# Reworking a nanobody against a DjlA N-terminal domain protein

The nanobody covered a largely helical surface of a co-chaperone DjlA N-terminal domain-containing protein from Bacteroidota, where aromatic and aliphatic side chains lay among scattered charges.

Target: MFLNLLKGEEKAAFLTLARRVISADSDIAQKEMTLLDSMKREMELEDELELKMAEGTIEQLCAVFSSSKSKVSALMELIGIGFVDGKFVHEEQEVIFEIARHMGISKEETTMYIDWARRVYVN

Starting nanobody: QVQLQESGGGLVQPGGSLRLSCAASGDIDSILAKGWYRQSPGKQRELVATILLSGMTNHVYSVKGRFTISRENAKNAWYLQMNSLKPEDTGVYYCHALLLGAEESWGQGTQVTVSS

This is the structural model for those sequences.
């Protein structure tokens, strides 16, 4: 499981990034909220760590991930979360591209990952 | 480069079960997502199921509730448990991996035939 690959701070950063993607257009579907709640329970995060990460900028949250694989893996999971209700709206995509930039993942590579996810989840 | 090898295909009666296995070798650390596709006679290859590194899965509607994708990270393997098989499930099943850089790798395929 991806969460098993993450350390405590990485788990909190990932959850916070997921909240930013889901909240980007203020139109949060029930499936997205259920997913976030499930992730939070599985992570067993301390409230203090979660609150600390909630204050972080996207740049600061991305800096928690130390390897290229953890960055790309996190990005793939965030893209998947963006598709959980069958929609991936412009505002969510903008947050994904901002995250990718701070992770050092090119716009071209990020687009390929999004196109793959669209084929799997929607198209 | 990642090499994929399927096994577990065969002939089964309607209502029966099969379990497909995919073994991965090579640059396995580059794998981002794992999947199963199938090609039925006279049709194009289609998605069956995927699993991300998180364990988050997706199954196409026609197999939901009957097929389950799973993985065994210690063996660099993933599986498709196929229950309640129907004649329309007949086809060649391919394992698939999405790699870093958005490259894709495919197995050679294993035949599944559902016939009385």
């Amino acid at each position: 499981m991806f969460l098993n690959l993450l350390k405590g701070e990485e788990k909190a950063a990932f959850l916070t990034l997921a909240r930013r993607v889901i909240s980007a257009d203020s139109d949060i579907a029930q499936k997205e909220m259920t997913l976030l709640d499930s992730m939070k329970r599985e992570m067993e995060l301390e409230d203090e760590l979660e609150l600390k990460m909630a204050e972080g900028t996207i740049e600061q949250l991305c800096a928690v991930f130390s390897s290229s694989k953890s960055k790309v893996s996190a990005l793939m999971e965030l893209i998947g979360i963006g598709f959980v209700d069958g929609k991936f709206v412009h505002e969510e995509q903008e947050v994904i591209f901002e995250i990718a930039r701070h992770m050092g993942i090119s716009k071209e590579e990020t687009t390929m990952y999004i196109d793959w996810a669209r084929r799997v989840y929607v198209n | 480069q990642v090499q994929l090898q399927e096994s577990g295909g065969g002939l089964v009666q309607p209502g029966g079960s099969l379990r497909l296995s995919c073994a991965a070798s090579g640059d396995i650390d580059s794998i981002l997502a794992k999947g199963w596709y199938r090609q039925s006679p006279g049709k194009q290859r289609e998605l069956v199921a995927t699993i991300l590194l998180s364990g988050m899965t997706n199954h196409v509607y026609s197999v939901k509730g009957r097929f389950t994708i799973s993985r065994e990270n210690a063996k660099n393997a993933w599986y498709l448990q196929m229950n309640s098989l129907k004649p329309e499930d007949t086809g060649v099943y391919y394992c698939h991996a999405l790699l870093l850089g958005a490259e894709e790798s495919w197995g050679q395929g294993t035949q599944v035939t559902v016939s009385s």

All structures and outcomes here came from computer prediction, and none was measured. Each mutant was built on the template, the best design up to that point, and compared with it. Residues are numbered sequentially along each chain, without antibody numbering conventions.

## N58D and G101R

N58 in CDR2 hydrogen-bonded to the backbone of target V120 and lay against V120 and Y121. G101 in CDR3 made a backbone hydrogen bond to target Y113. With both swaps, the binder was predicted to bind far worse.

No reliable pose emerged. Aspartate cannot donate a hydrogen bond as asparagine does, and arginine may have crowded the glycine's close approach. Either could have been responsible, and the starting design remained the template.

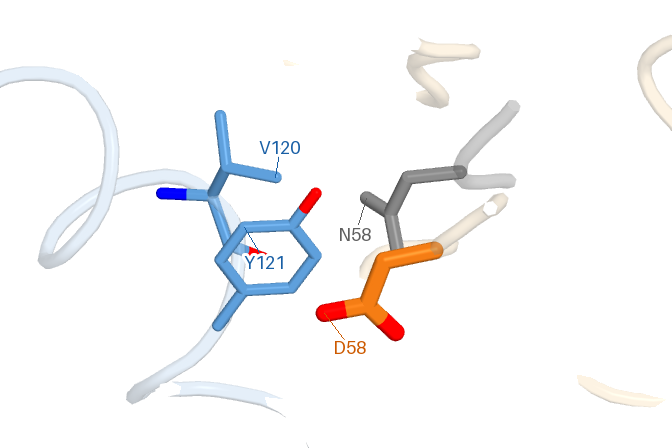
N58D beside target V120 and Y121, with the old side chain gray, the new one orange and the target's residues blue. Dashes in these pictures mark polar contacts in a single prediction; some don't hold up in repeat predictions, and the text doesn't count them.

## L52I and L98F

L52 in CDR2 rested on target W116, and L98 in CDR3 on M76 and W116. Once these swaps were in, the modelled binding was about as before.

Both kept their partners, while I52 added target E77 and F98 added Y113. This patch apparently accepted hydrophobic side chains of other shapes without rewarding the extra contact. Neither swap was kept.

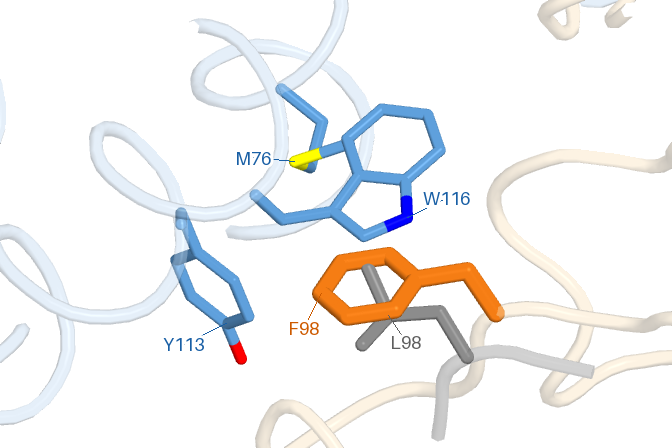
L98F among target M76, Y113 and W116.

## I31L, L99M and G101T

I31 in CDR1 had no consistent partner. In CDR3, L99 grazed target Y113 and G101 hydrogen-bonded to it. For predicted binding, the combination was very harmful.

The mutant had no dependable pose and was dropped. Two swaps were conservative, so I suspected the loss of glycine's small size and flexibility, although G101T was never tested alone.

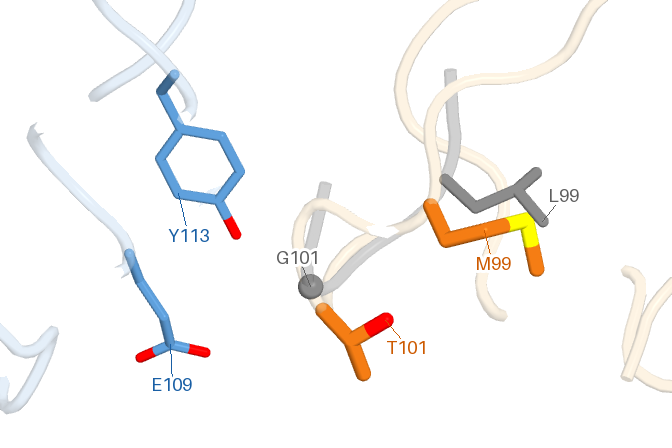
G101T and L99M near target E109 and Y113.

## L52I, N58D and E104K

L52 lay on target W116, N58 met V120 and Y121, and E104 in CDR3 formed a salt bridge with target R119. With these swaps, the binder was expected to bind much worse.

No convincing pose was found, and the template stood. L52I had been tolerated alongside L98F, which pointed toward the charge changes: lysine would repel target R119, and aspartate would sit beside a nonpolar patch.

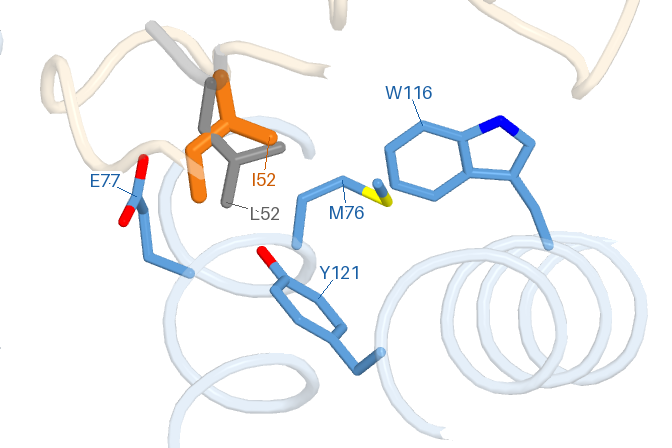
L52I with target M76, E77, W116 and Y121.

## L53I and S54Y

In CDR2, L53 made a backbone-to-backbone hydrogen bond with target F2, and S54 hydrogen-bonded to E77. Once both were swapped, the binder was predicted to bind more tightly.

I53 traded the F2 bond for packing against target S73. Y54 kept a backbone bond to E77 and lay against L5, L6, S73, A74 and E77. Binder G55 also bonded to E77, while binder L32 and M56 reached target K69 and I81, respectively. The ring probably filled space that serine had left open. This mutant became the template.

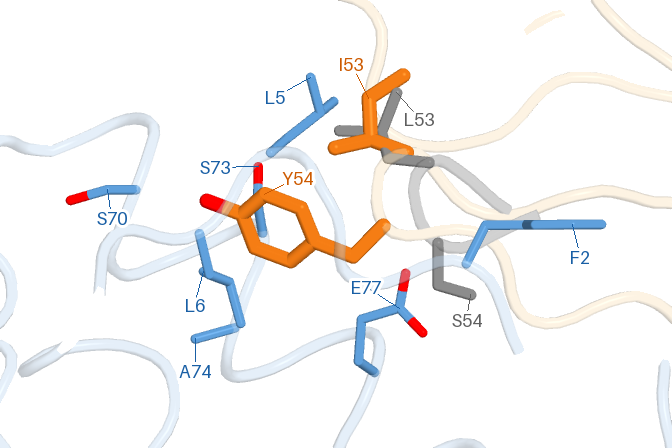
S54Y and L53I against target F2, L5, L6, S70, S73, A74 and E77.

## L32Y and L98M

L32 in CDR1 nestled against target K69, V72 and Y113, and L98 against M76 and W116. In the prediction, this pair was very damaging to binding.

No pose could be trusted, and the pair was discarded. Position 98 had accepted phenylalanine, so tyrosine crowding the space at 32 seemed likelier, though methionine was not cleared.

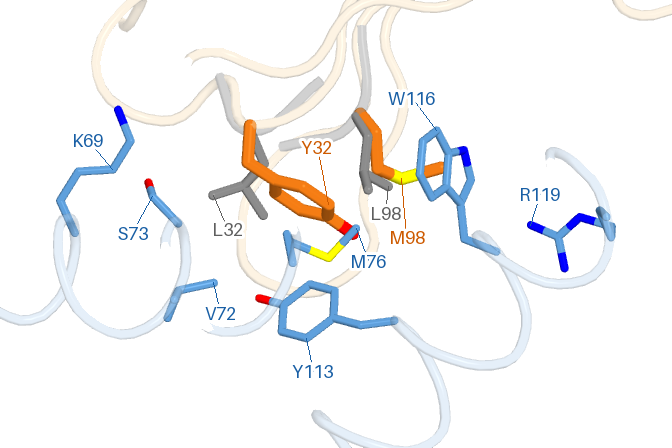
L32Y and L98M, laid onto the template's pose, with target K69, V72, S73, M76, Y113, W116 and R119.

## I53L, Y54S and A102P

I53 touched target S73, Y54 spanned the patch from L5 to E77, and A102 in CDR3 lay on M112 and Y113. With these swaps, the binder was predicted to bind worse.

L53 regained its bond to target F2 and S54 bonded to E77, but the ring's packing was gone, along with the contacts that binder L32, G55 and M56 had gained. P102 kept alanine's partners, so the CDR2 reversions were the likelier cause. The template was unchanged.

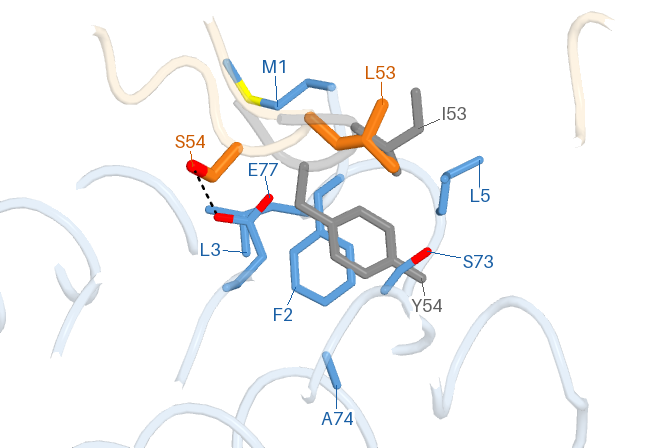
Y54S and I53L near target M1, F2, L3, L5, S73, A74 and E77.

## I53Y and T57L

I53 reached only target S73, and T57, also in CDR2, had no lasting contact. Once both were replaced, the modelled binding was tighter.

Y53 stretched across target L5, K69 and S73, and L57 settled against L35, G80, I81 and Y121. Binder M56 moved from target G80 and I81 to L6, F14 and M39, while binder N58 lost its bond to V120. The added hydrophobic burial probably outweighed that loss. Both swaps entered the template.

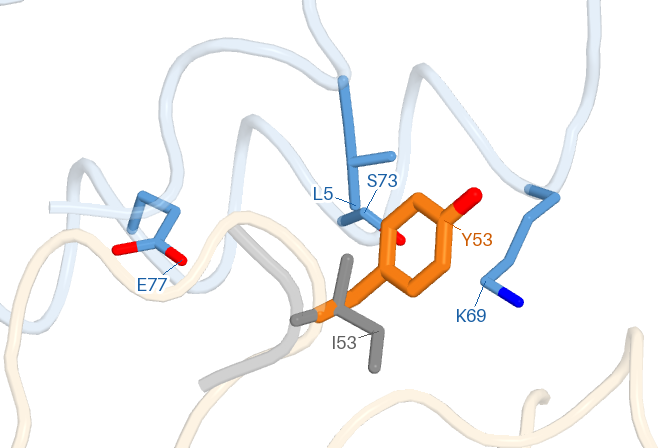
I53Y with target L5, K69, S73 and E77.

## Y53M, G55H and L99I

Y53 covered target L5, K69 and S73, the G55 backbone bonded to E77, and L99 brushed Y113. For computed binding, these swaps were harmful.

M53 only skimmed target F2, H55 skimmed S73 without bonding to E77, and I99 behaved like leucine. CDR1 lost contacts with target K69, and new hydrogen bonds to R119 and Y113 did not compensate. Losing the ring or the glycine may have unseated CDR2. None of the swaps was kept.

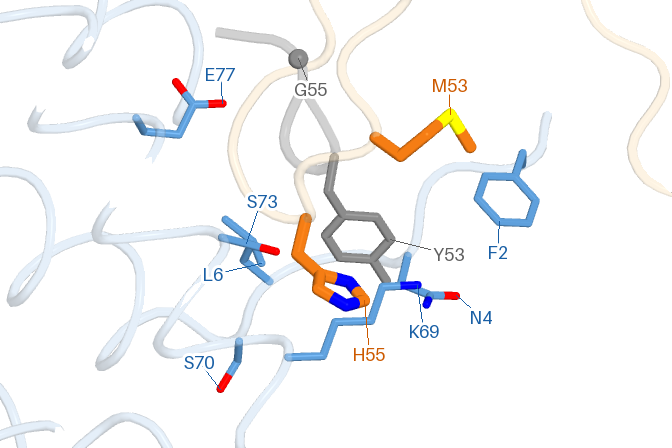
Y53M and G55H with target F2, N4, L6, K69, S70, S73 and E77.

## Y54S and L57T

Y54 lay between target L5, L6 and the helix bearing E77, and L57 against L35, G80, I81 and Y121. With the starting residues restored here, the binder was expected to bind far worse.

S54 hydrogen-bonded to target M1, F2 and E77, but T57 held nothing steadily, and binder M56 lost target L6. Polar bonds seemed a poor substitute for buried surface, even with Y53 present. The template stood.

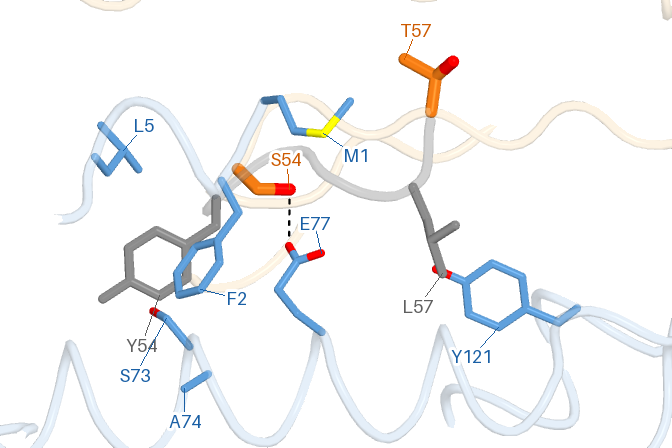
Y54S and L57T with target M1, F2, L5, S73, A74, E77 and Y121.

## L57F and L98D

L57 occupied the patch around target I81, and L98 lay on M76 and W116. Once these swaps were made, predicted binding became much weaker.

The mutant gave no credible pose and was set aside. Burying aspartate against methionine and tryptophan should be costly. Phenylalanine may also have been too large at 57, but the two effects could not be separated.

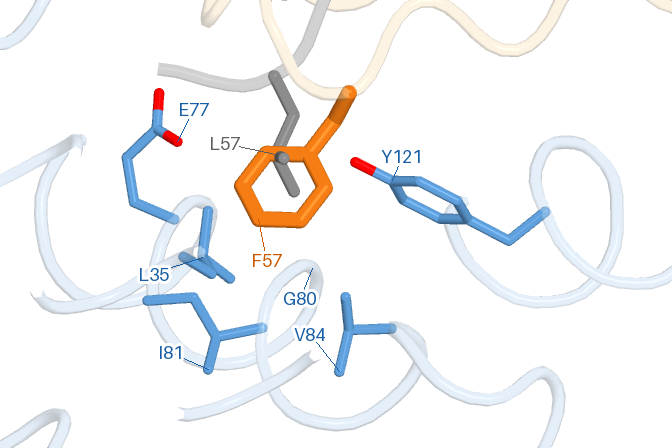
L57F among target L35, E77, G80, I81, V84 and Y121.

## I28T, N58L and E103R

I28 in CDR1 just brushed target K69, while N58 and CDR3's E103 had no steady partners in this template. For predicted binding, the set was beneficial.

L58 only grazed target Y121, and T28 and R103 made no consistent contact, so the contacts did not explain the gain. All three swaps were carried forward.

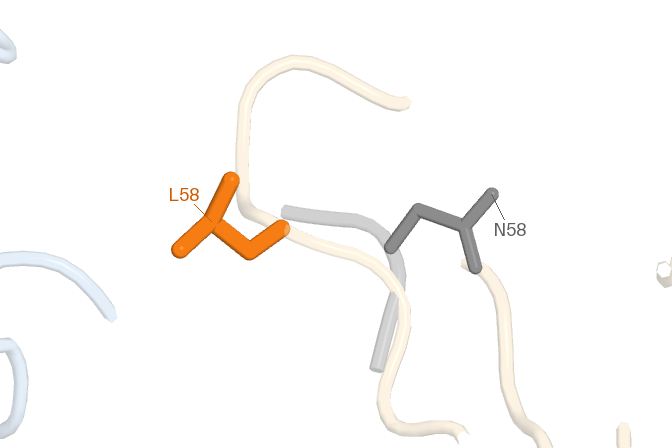
N58L, with no target residue close enough to be drawn.

## Y53L and Y54S

Y53 lay across target L5, K69 and S73. Y54 covered L5, L6, S73, A74 and E77, with backbone bonds to F2 and E77. With both rings replaced, the binder was predicted to bind far worse.

The pose shifted: L53 kept only target S73, and S54 scarcely reached M1, F2 and E77. CDR1 lost contacts with target K69, and binder L52 left M76, suggesting that the tyrosines had also positioned their neighbours. The mutant was dropped.

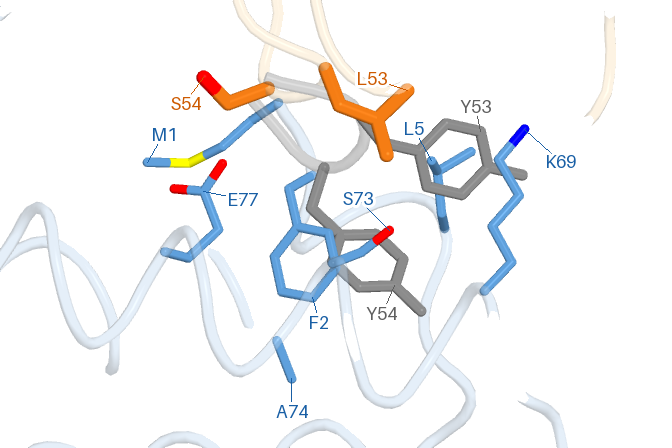
Y54S and Y53L with target M1, F2, L5, K69, S73, A74 and E77.

## Y53L, Y54S and L57T

The tyrosines covered the surface around target L5 and S73, while L57 now lay on G80, I81 and Y121 and bonded through its backbone to E77. Once all three were reverted, the modelled binding was much looser.

L53 bonded to target F2 and S54 to E77, much as at the start, and T57 found no stable partner. Those bonds apparently could not replace the lost packing, even with T28, L58 and R103 present. The template was retained.

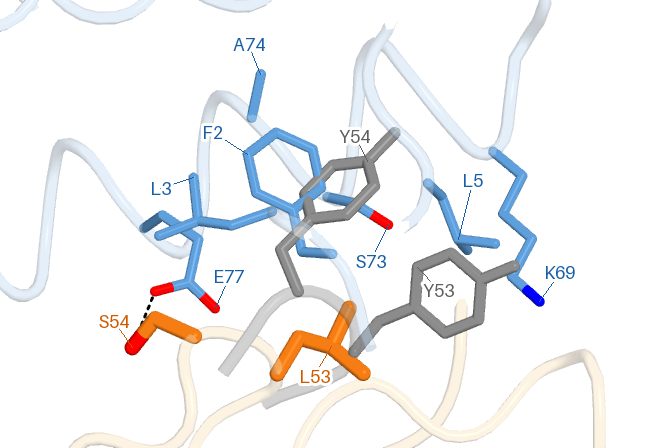
Y54S and Y53L with target F2, L3, L5, K69, S73, A74 and E77.

## I31S and A33D

In CDR1, the I31 backbone bonded to target K69, and A33 sat against W116. For computed binding, these swaps were severely harmful.

No reliable pose remained, and neither was kept. Aspartate probably forced a charge against the tryptophan, though serine at 31 could also have loosened the loop.

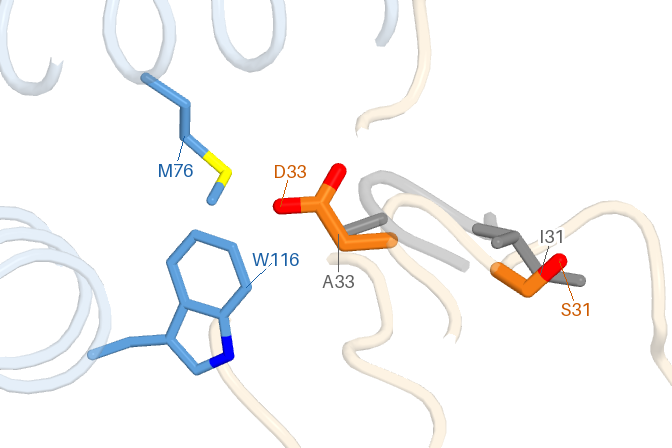
A33D and I31S near target M76 and W116.

## Y53I and L57P

Y53 touched target L5, K69 and S73, and L57 combined packing around I81 with its backbone bond to E77. With this pair, the binder was expected to bind much worse.

The binder shifted, I53 met target S73 and M76, and P57 had no firm contact. Proline lacks an amide hydrogen and restricts the backbone, which may have compounded the loss of the ring. The template stayed.

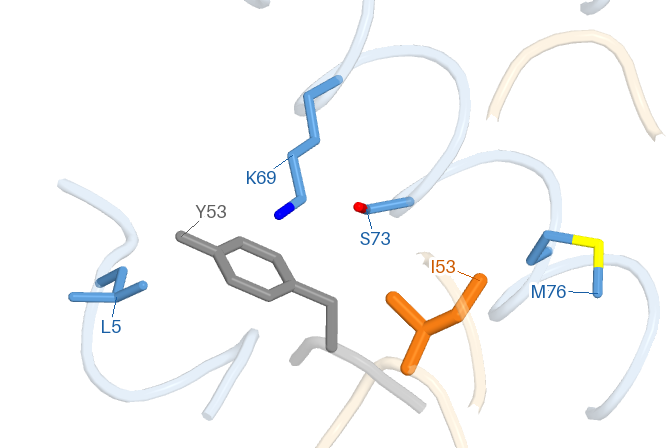
Y53I with target L5, K69, S73 and M76.

## G55T and L57P

G55 and L57 both made backbone bonds to target E77, and L57 also lay on G80, I81 and Y121. Once both were swapped, predicted binding was far weaker.

T55 merely brushed target F2, and P57 again lacked a steady partner. Both tyrosines were present but lost contacts: Y53 with target S73, and Y54 with L6 and A74. The loop had probably lost the shape that presented them. These swaps were not kept.

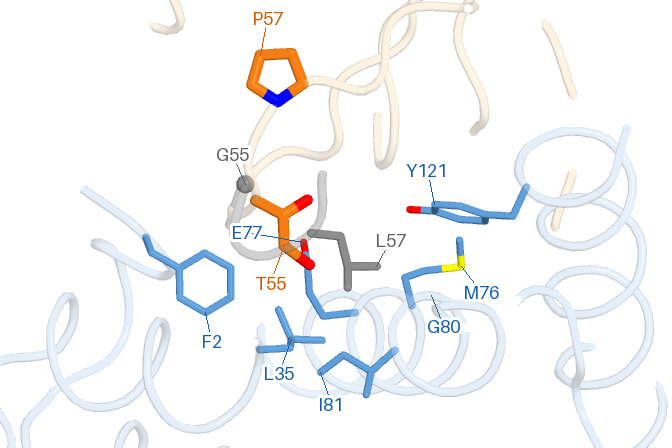
G55T and L57P with target F2, L35, M76, E77, G80, I81 and Y121.

## What this target wants

The best design came from the I28T, N58L and E103R mutant, which also carried Y53, Y54 and L57. It had a confidently modelled interface and was predicted to bind far better than the starting nanobody.

Final nanobody: QVQLQESGGGLVQPGGSLRLSCAASGDTDSILAKGWYRQSPGKQRELVATILYYGMLLHVYSVKGRFTISRENAKNAWYLQMNSLKPEDTGVYYCHALLLGARESWGQGTQVTVSS

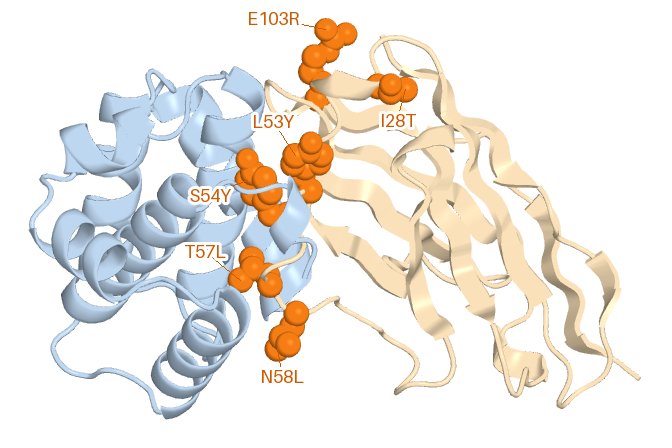
The final complex, with the target pale blue, the binder pale orange and the side chains that differ from the start as orange spheres.

The predictions favored a CDR2 that buried more of the target: tyrosines at binder 53 and 54 over target L5, L6, K69 and S73, and leucine at 57 against G80, I81 and Y121. Between them, binder M56 reached target L3, L6, F14 and M39, and the backbone from 54 to 57 hydrogen-bonded to target E77, probably helped by glycine at 55.

Elsewhere, the favored designs kept binder A33 and hydrophobic residues at 52 and 98 against target W116, L32 against V72 and Y113, G101 close to Y113, and E104 paired with R119.

The predictions disfavored mutants with smaller side chains at 53 and 54, threonine or proline at 57, replacements for either glycine, tyrosine at 32, aspartate at 33, 58 or 98, or lysine at 104. Because swaps always came in groups, these preferences were inferences, best supported in CDR2, where related mutants repeatedly agreed.